# Nanobody mutations against a DUF2007 domain-containing protein

Target, a DUF2007 domain-containing protein from Cyanobacteriota: MSWITLRTTAMRWEAELMEQVLAAHGIPARIVDLGLTSYMGMGSPAALQVQSAHQWAARLLLSPIEEELESAD

Starting nanobody, numbered sequentially along the chain: QVQLQESGGGLVQAGGSLRLSCAASGSTSSIVLMGWYRQAPGKQRELVAHSTRRNRAIYADSVKGRFTISRDNAKNTVYLQMNSLKPEDTAVYYCNAGAPSSSGRGAQYWGQGTQVTVSS

Backbone model:
């Protein structure tokens, strides 16, 4: 079993929402803080990770949120 | 900035129904996600439901089939219809809204919470 990065987000709260969706469906996830951008007030980038065995189930569950975050551009 | 105001909480008997409302005001055009979390005493805050601008709903397994989230974009308001309520649904329910970072000012907003108490 290995942790994989499912996606990155510009703000940590985006990853936290996705983590909560996965937790609500029994999929373990973790968040890795990606760096200095939040230190300078530009956001709080994060990586959302799941174990590889859950990759496709996680992507399916998250697709409505991902569509909205991407389309907000 | 965005302010969120919840309403509709209260005391209800098991098997009963409540409808929560959350109205957003302020700089609301950037809000993409709106939804509900809850926190019971001694427990972590947990997701109940989220809705996108396109009314795509995501529910926790514990409420699926009993709760319905809906969103009125014209009123910047999200609703949670809670049916077949159980004592374990007792919690403070918090409205949550998110504006993605792609708007240049990504932020998450929380309401002050509304108490829902389900008696047996």
């Amino acid at each position: 079993m290995s942790w994989i990065t499912l996606r990155t987000t510009a703000m940590r709260w985006e990853a936290e929402l996705m983590e909560q969706v996965l937790a609500a469906h029994g999929i373990p996830a973790r968040i890795v803080d990606l760096g200095l951008t939040s230190y300078m007030g530009m956001g709080s980038p994060a990586a959302l990770q799941v174990q590889s065995a859950h990759q496709w189930a996680a992507r399916l569950l998250l697709s409505p949120i991902e569509e909205e975050l991407e389309s907000a551009d | 900035q965005v302010q969120l105001q919840e309403s509709g909480g209260g005391l209800v008997q098991a098997g009963g129904s409540l409808r929560l409302s959350c109205a957003a005001s302020g700089s609301t055009s950037s809000i993409v996600l709106m939804g509900w979390y809850r926190q019971a005493p001694g427990k972590q805050r947990e997701l109940v439901a989220h809705s996108t601008r396109r009314n795509r709903a995501i529910y926790a397994d514990s409420v699926k089939g009993r709760f319905t989230i809906s969103r009125d974009n014209a009123k910047n308001t999200v609703y949670l219809q809670m049916n077949s309520l159980k004592p374990e649904d007792t919690a403070v329910y918090y409205c949550n809204a998110g504006a993605p970072s792609s708007s240049g000012r990504g932020a998450q907003y929380w309401g002050q919470g509304t108490q829902v108490t389900v008696s047996s």

None of these binders has been made or tested; all structures and binding effects are predictions.

## 1. R54->K and A107->L

Computationally, the binder carrying R54->K and A107->L binds less well than the starting design. R54 in CDR2 forms a salt bridge with target E68 and a hydrogen bond to S71, while A107 in CDR3 only grazes target W13. The variant cannot be placed reliably, so its contacts offer no explanation. The start remains the working design.

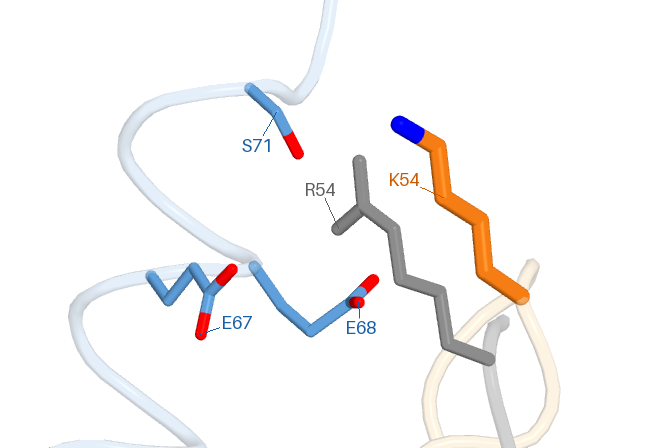
R54->K beside target E67, E68 and S71, with the old side chain gray, the new one orange and target residues blue. Only one of the repeated predictions is pictured each time, with dashes for its possible hydrogen bonds; some don't hold up in repeat predictions, and the text doesn't count them.

## 2. L33->I and G106->L

With L33->I and G106->L, the predicted grip on the target is far tighter. In CDR3, G106 only brushes target M11 and W13, whereas leucine lies against W13, E16 and L17 and hydrogen-bonds to E16 through its backbone. CDR1 residue 33 keeps its contact with target L17, and the pose shifts, bringing binder V32 onto target W13. Covering this hydrophobic patch probably helps, although neither mutation is tried alone. Both enter the working design.

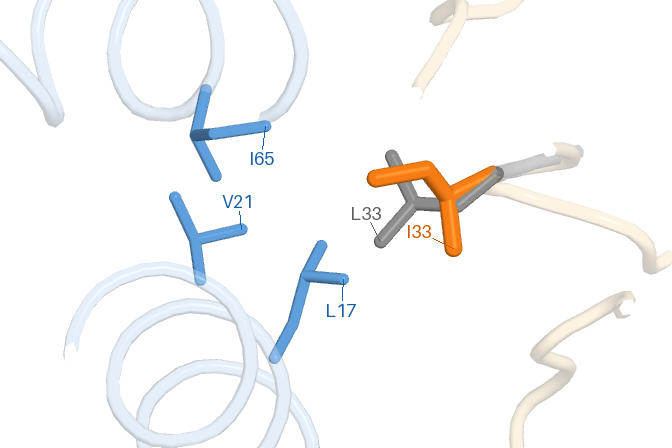
L33->I near target L17, V21 and I65, with the old binder laid onto the new pose.

## 3. R56->W and R105->V

Following R56->W and R105->V, the target is expected to be bound less well than by the working design. Tryptophan in CDR2 keeps contact with target P64 and adds I65, but gives up the salt bridge to E67. Valine in CDR3 loses the bridge to target E16 and scarcely reaches the surface. The added nonpolar contact apparently cannot replace the charge pairing.

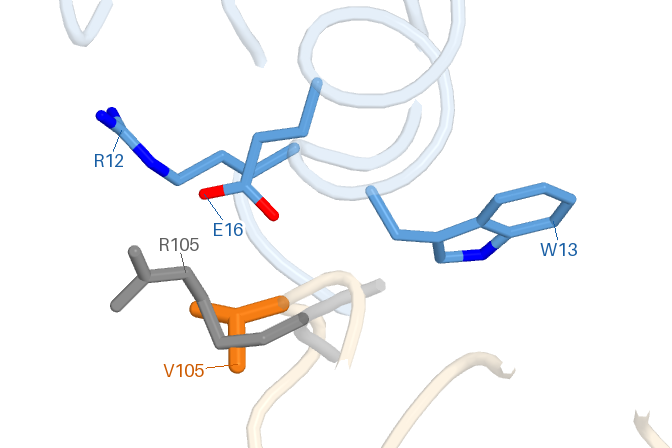
R105->V beside target R12, W13 and E16.

## 4. T52->G and R54->V

The predicted effect of T52->G and R54->V is a decrease in binding. Glycine removes the threonine's hydrogen bond to target E68. Valine still touches E68 but loses the arginine's links to target E67 and S71. This acidic stretch seems to suit polar CDR2 side chains.

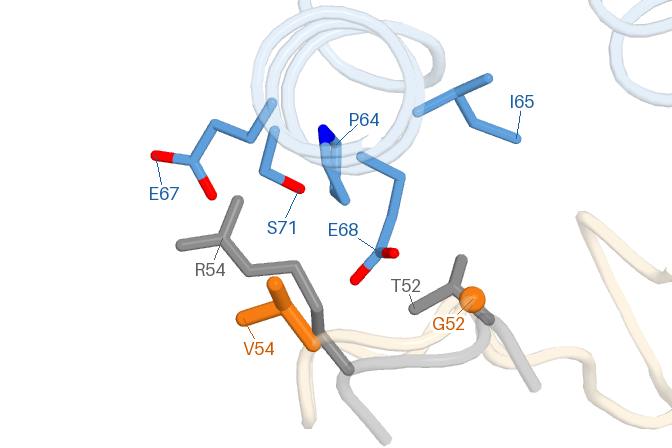
R54->V and T52->G with target P64, I65, E67, E68 and S71.

## 5. R54->N and L106->K

In the model, the binder carrying R54->N and L106->K binds far worse than the working design, and its placement is uncertain. Asparagine cannot form the arginine's salt bridge with target E67, and lysine would bring a charge to target W13 and L17. Either could contribute.

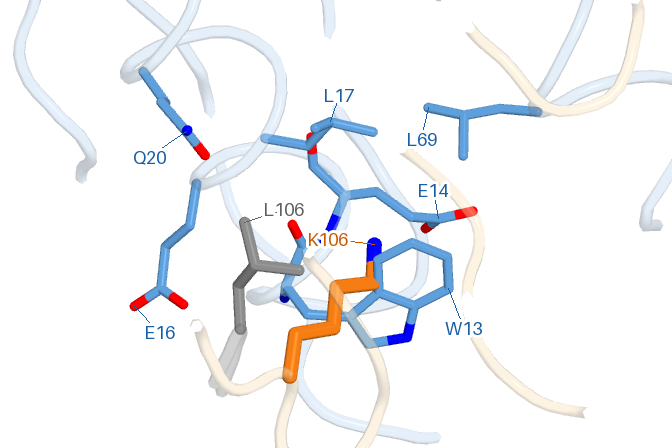
L106->K with target W13, E14, E16, L17, Q20 and L69, the variant laid onto the earlier design's pose.

## 6. R53->Q and R105->E

The variant with R53->Q and R105->E has a looser predicted grip. Residue 53 in CDR2 keeps its backbone hydrogen bond to target E68 but loses the salt bridge. At 105, glutamate removes a positive charge near target R12, yet faces E16 with a like charge where arginine pairs with it. Poorer charge matching is the likely cost.

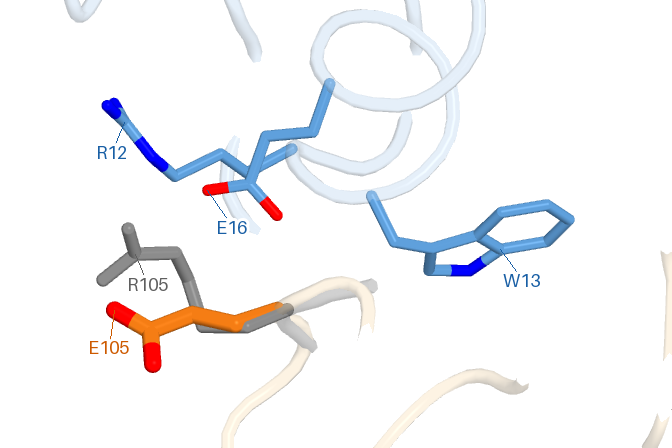
R105->E beside target R12, W13 and E16.

## 7. V32->L and Q108->R

After V32->L and Q108->R, the target is predicted to be held more weakly. Leucine in CDR1 touches target W13 as valine does, and arginine in CDR3 keeps the hydrogen bond to target Q20 while also resting against it. These contacts do not explain the decline.

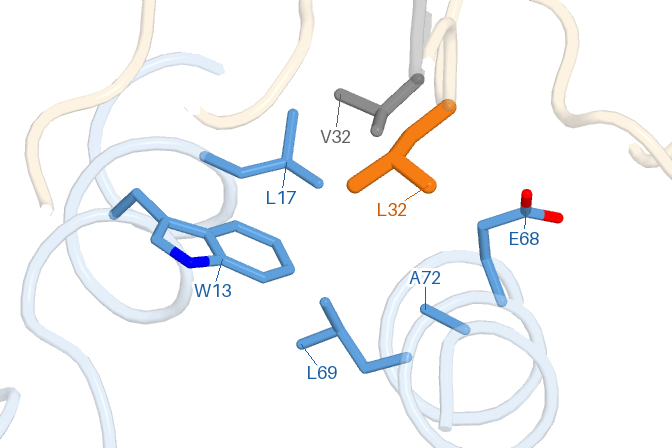
V32->L among target W13, L17, E68, L69 and A72.

## 8. R54->K and Q108->Y

For R54->K and Q108->Y, computed binding is about unchanged. Of the arginine's contacts, lysine retains only the hydrogen bond to the backbone of target E67. Tyrosine leans on target Q20 and bonds to the E16 backbone, while binder N96 loses its bond to Q20. Gains and losses may cancel, and the working design stays as it is.

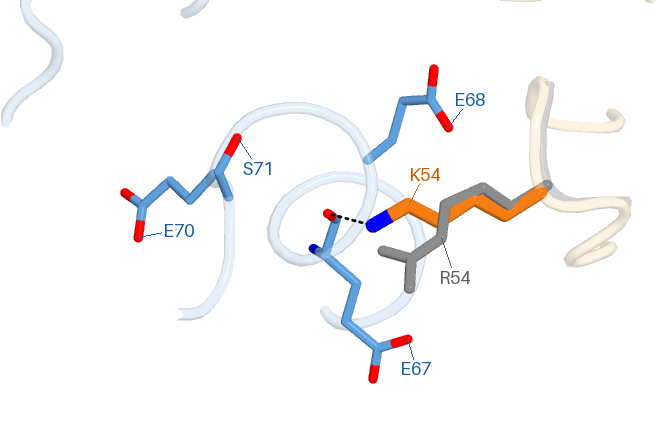
R54->K beside target E67, E68, E70 and S71.

## 9. T52->R and G104->W

Computationally, the binder with T52->R and G104->W binds much less well than the working design. Arginine pairs with target E68, and tryptophan reaches target R12, D33 and S44. However, the backbone bond between binder G104 and target W13 passes to binder S103, and binder R56 leaves target P64. The bulkier residues may displace both loops from a better fit.

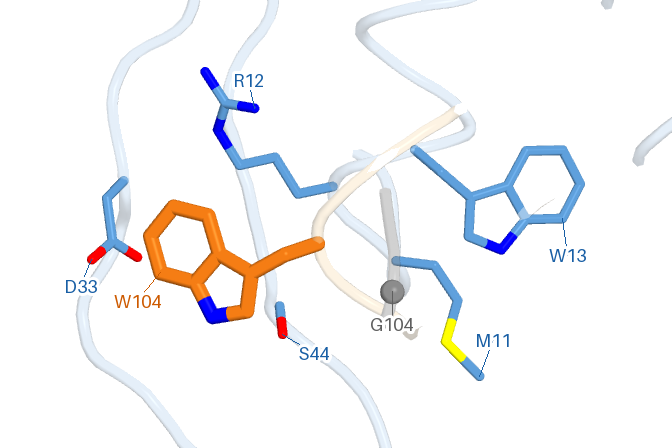
G104->W with target M11, R12, W13, D33 and S44.

## 10. Y59->A and G98->Y

With Y59->A and G98->Y, the modelled grip is tighter than before. G98 in CDR3 has no steady contact, but tyrosine lies against target L17 and Q20 and hydrogen-bonds to Q20, which binder Y37 and N96 cease to do. Residue 59 in CDR2 loses its backbone bond to target H25. An aromatic ring with a hydroxyl plausibly suits the mixed nonpolar and polar surface at L17 and Q20. Both mutations are carried forward.

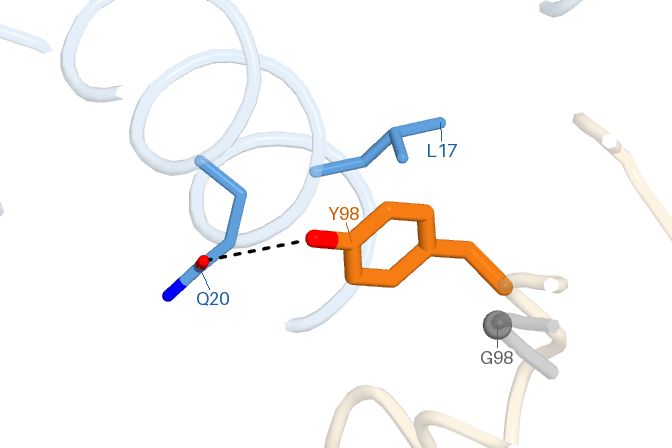
G98->Y beside target L17 and Q20.

## 11. I33->L and I58->L

Following I33->L and I58->L, the target is expected to be bound better than by the working design. Residue 33, back to its original leucine, still meets target L17 and I65, and residue 58 in CDR2 still meets target L61, P64 and I65. The unchanged partners leave the gain unexplained, though leucine's branching may fit more comfortably. Both mutations join the working design.

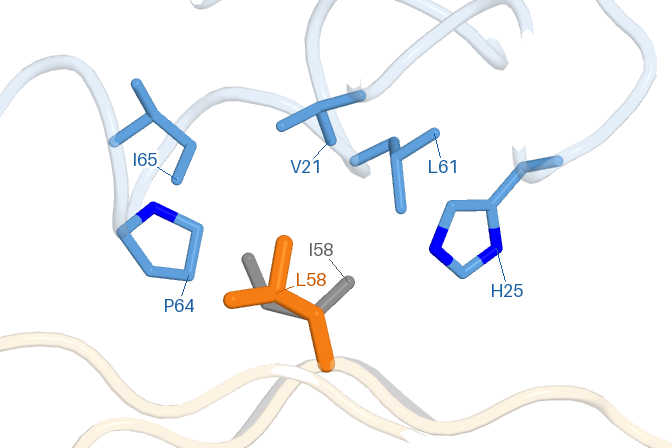
I58->L among target V21, H25, L61, P64 and I65.

## 12. T52->S and P100->K

The predicted effect of T52->S and P100->K is a large drop in binding. Serine, lacking threonine's methyl group, keeps target E68 but loses P64, and binder R53 loses its backbone bond to E68. Lysine in CDR3 still touches target W13, so any cost there may come from its charge or from losing proline's rigidity.

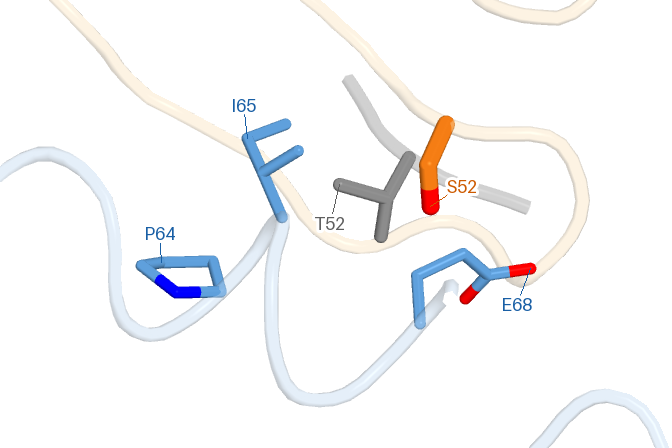
T52->S beside target P64, I65 and E68.

## 13. L33->I and R53->F

In the model, the binder carrying L33->I and R53->F binds less favorably than the working design. Isoleucine retains target L17 and I65. Phenylalanine keeps the backbone bond to target E68 but loses the side-chain contact and salt bridge, a plausible cost that cannot be separated from the change at 33.

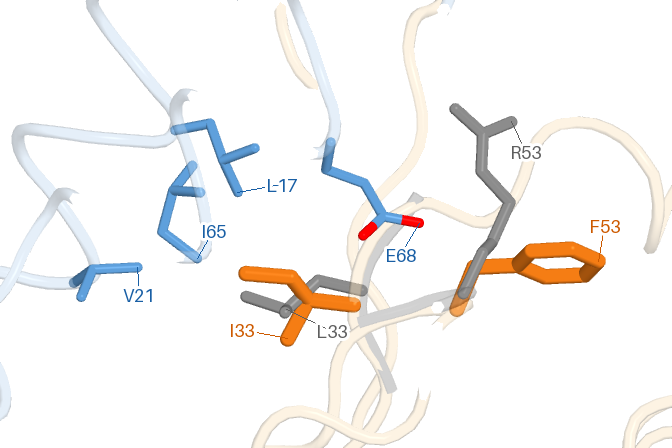
L33->I and R53->F with target L17, V21, I65 and E68.

## 14. L106->R and Q108->S

The variant with L106->R and Q108->S has a far looser predicted grip, and no reliable bound arrangement emerges. Binder Q108 only skims target Q20, whereas L106 sits against target W13, E16 and L17. Replacing that leucine with a charged residue is therefore the likelier cause.

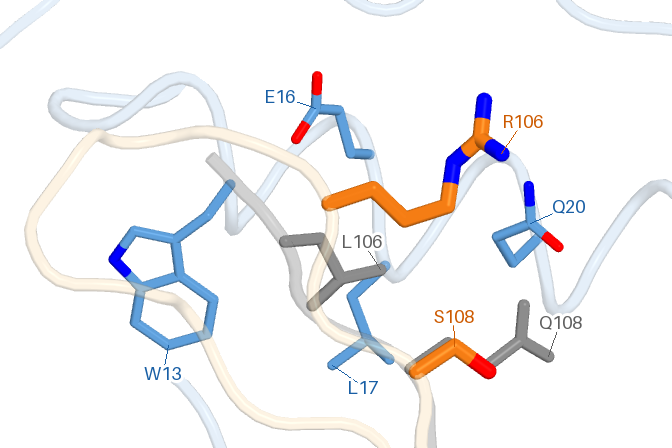
L106->R and Q108->S with target W13, E16, L17 and Q20, the variant laid onto the earlier design's pose.

## 15. Y98->L and P100->R

After Y98->L and P100->R, the target is predicted to be bound far more weakly. Leucine touches target W13 and L17 but cannot make tyrosine's hydrogen bond to Q20. Arginine leaves target W13 for L69 and A72. The pose shifts and binder V32 also loses W13, suggesting that the new contacts come at the expense of better ones.

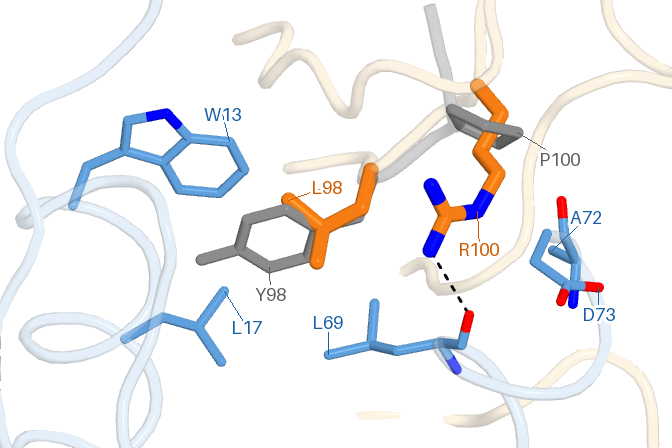
Y98->L and P100->R with target W13, L17, L69, A72 and D73, the old binder laid onto the new pose.

## 16. L33->S and R56->K

For L33->S and R56->K, computed binding falls sharply. Lysine preserves arginine's contact with target P64 and its salt bridge to E67. Small, polar serine loses target L17 and I65, so the missing hydrophobic contact at 33 is the more probable explanation.

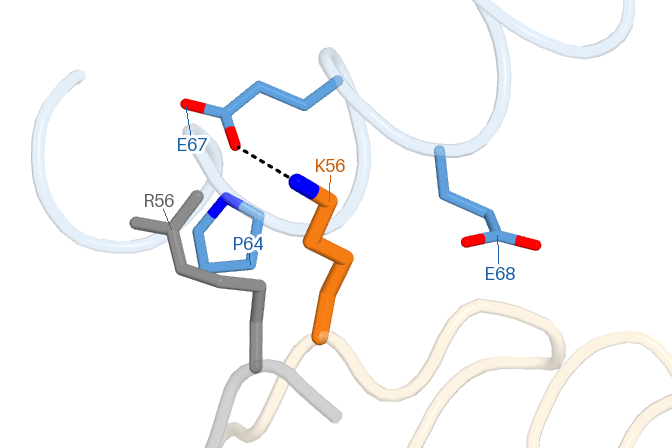
R56->K beside target P64, E67 and E68.

## 17. R105->L and L106->R

Computationally, the binder with R105->L and L106->R binds far worse than the working design. Leucine at 105 loses the salt bridge to target E16 and finds no steady partner. In a shifted pose, arginine at 106 keeps target W13 but leaves E16 and L17 to pair with E14 and D73. The new salt bridges apparently do not make up for these losses.

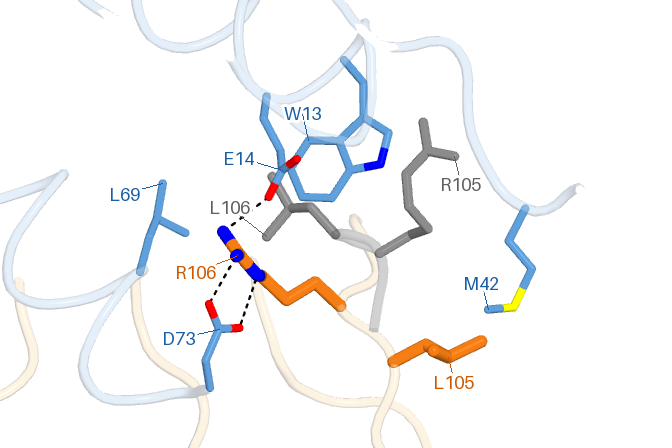
L106->R and R105->L with target W13, E14, M42, L69 and D73, the old binder laid onto the new pose.

## 18. L58->Y and P100->Q

With L58->Y and P100->Q, the modelled grip is much looser. Tyrosine contacts target H25 instead of the nonpolar cluster of L61, P64 and I65, perhaps because the ring is too large to sit there. Glutamine keeps target W13 but may leave CDR3 more flexible than proline does.

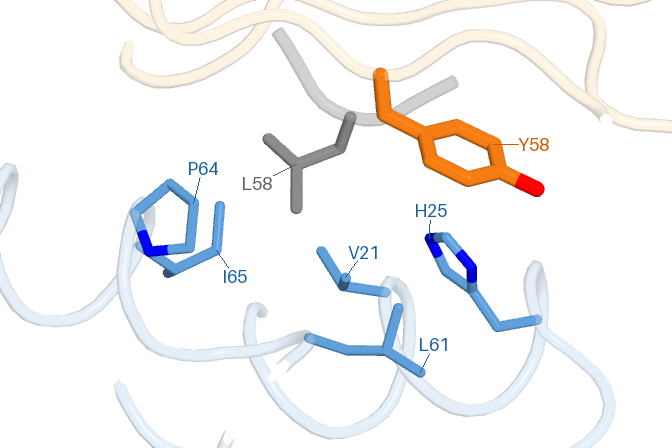
L58->Y among target V21, H25, L61, P64 and I65.

## 19. L33->Y and P100->A

Following L33->Y and P100->A, the target is expected to be bound much less well. Tyrosine keeps target L17 and I65 and adds V21, and alanine still touches target W13. However, binder T52 loses target P64, and binder R53 loses its salt bridge to E68. Crowding at 33 or a looser CDR3 could be responsible.

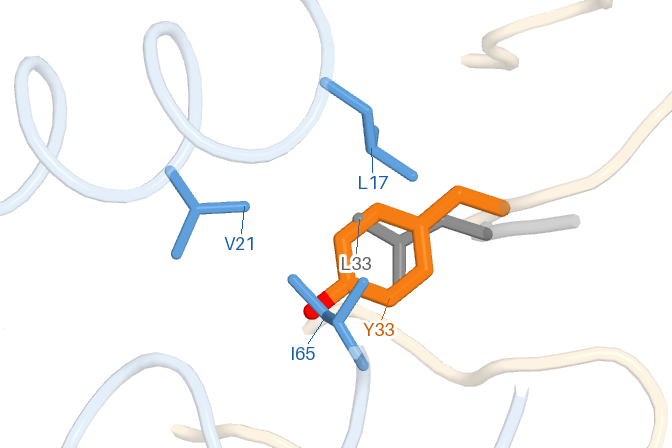
L33->Y beside target L17, V21 and I65.

## The resulting design

The best design is variant 11, predicted to bind far better than the start, with a confidently modelled interface. It carries I58->L, Y59->A, G98->Y and G106->L, with position 33 back at leucine.

Final sequence: QVQLQESGGGLVQAGGSLRLSCAASGSTSSIVLMGWYRQAPGKQRELVAHSTRRNRALAADSVKGRFTISRDNAKNTVYLQMNSLKPEDTAVYYCNAYAPSSSGRLAQYWGQGTQVTVSS

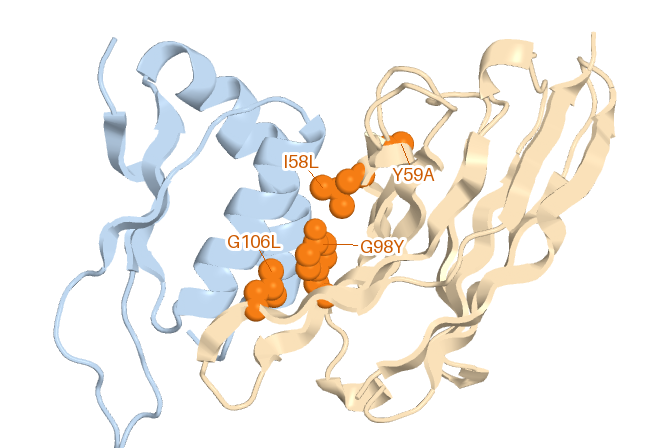
The whole final complex, with the target pale blue, the binder pale orange and side chains that differ from the start as orange spheres.

## What the target wants from a binder

The predictions favor hydrophobic cover for the target's helical surface: binder L106, V32 and P100 around target W13, binder L33 between target L17 and I65, and binder L58 against target L61, P64 and I65. Tyrosine at 98 extends that cover while hydrogen-bonding to target Q20.

Around this core, they favor positive side chains facing acidic ones, with binder R53, R56 and R105 paired with target E68, E67 and E16, respectively. They also favor keeping T52 against target P64 and E68, R54 beside target E67, and G104 backbone-bonded to target W13.

Because mutations come in pairs, preferences at single positions are inferences. The predictions argue against positive charge at 106, serine at 33, tyrosine at 33 or 58, added bulk at 52 and 104, replacing P100, and giving up the salt bridges, even where a variant gains contacts elsewhere.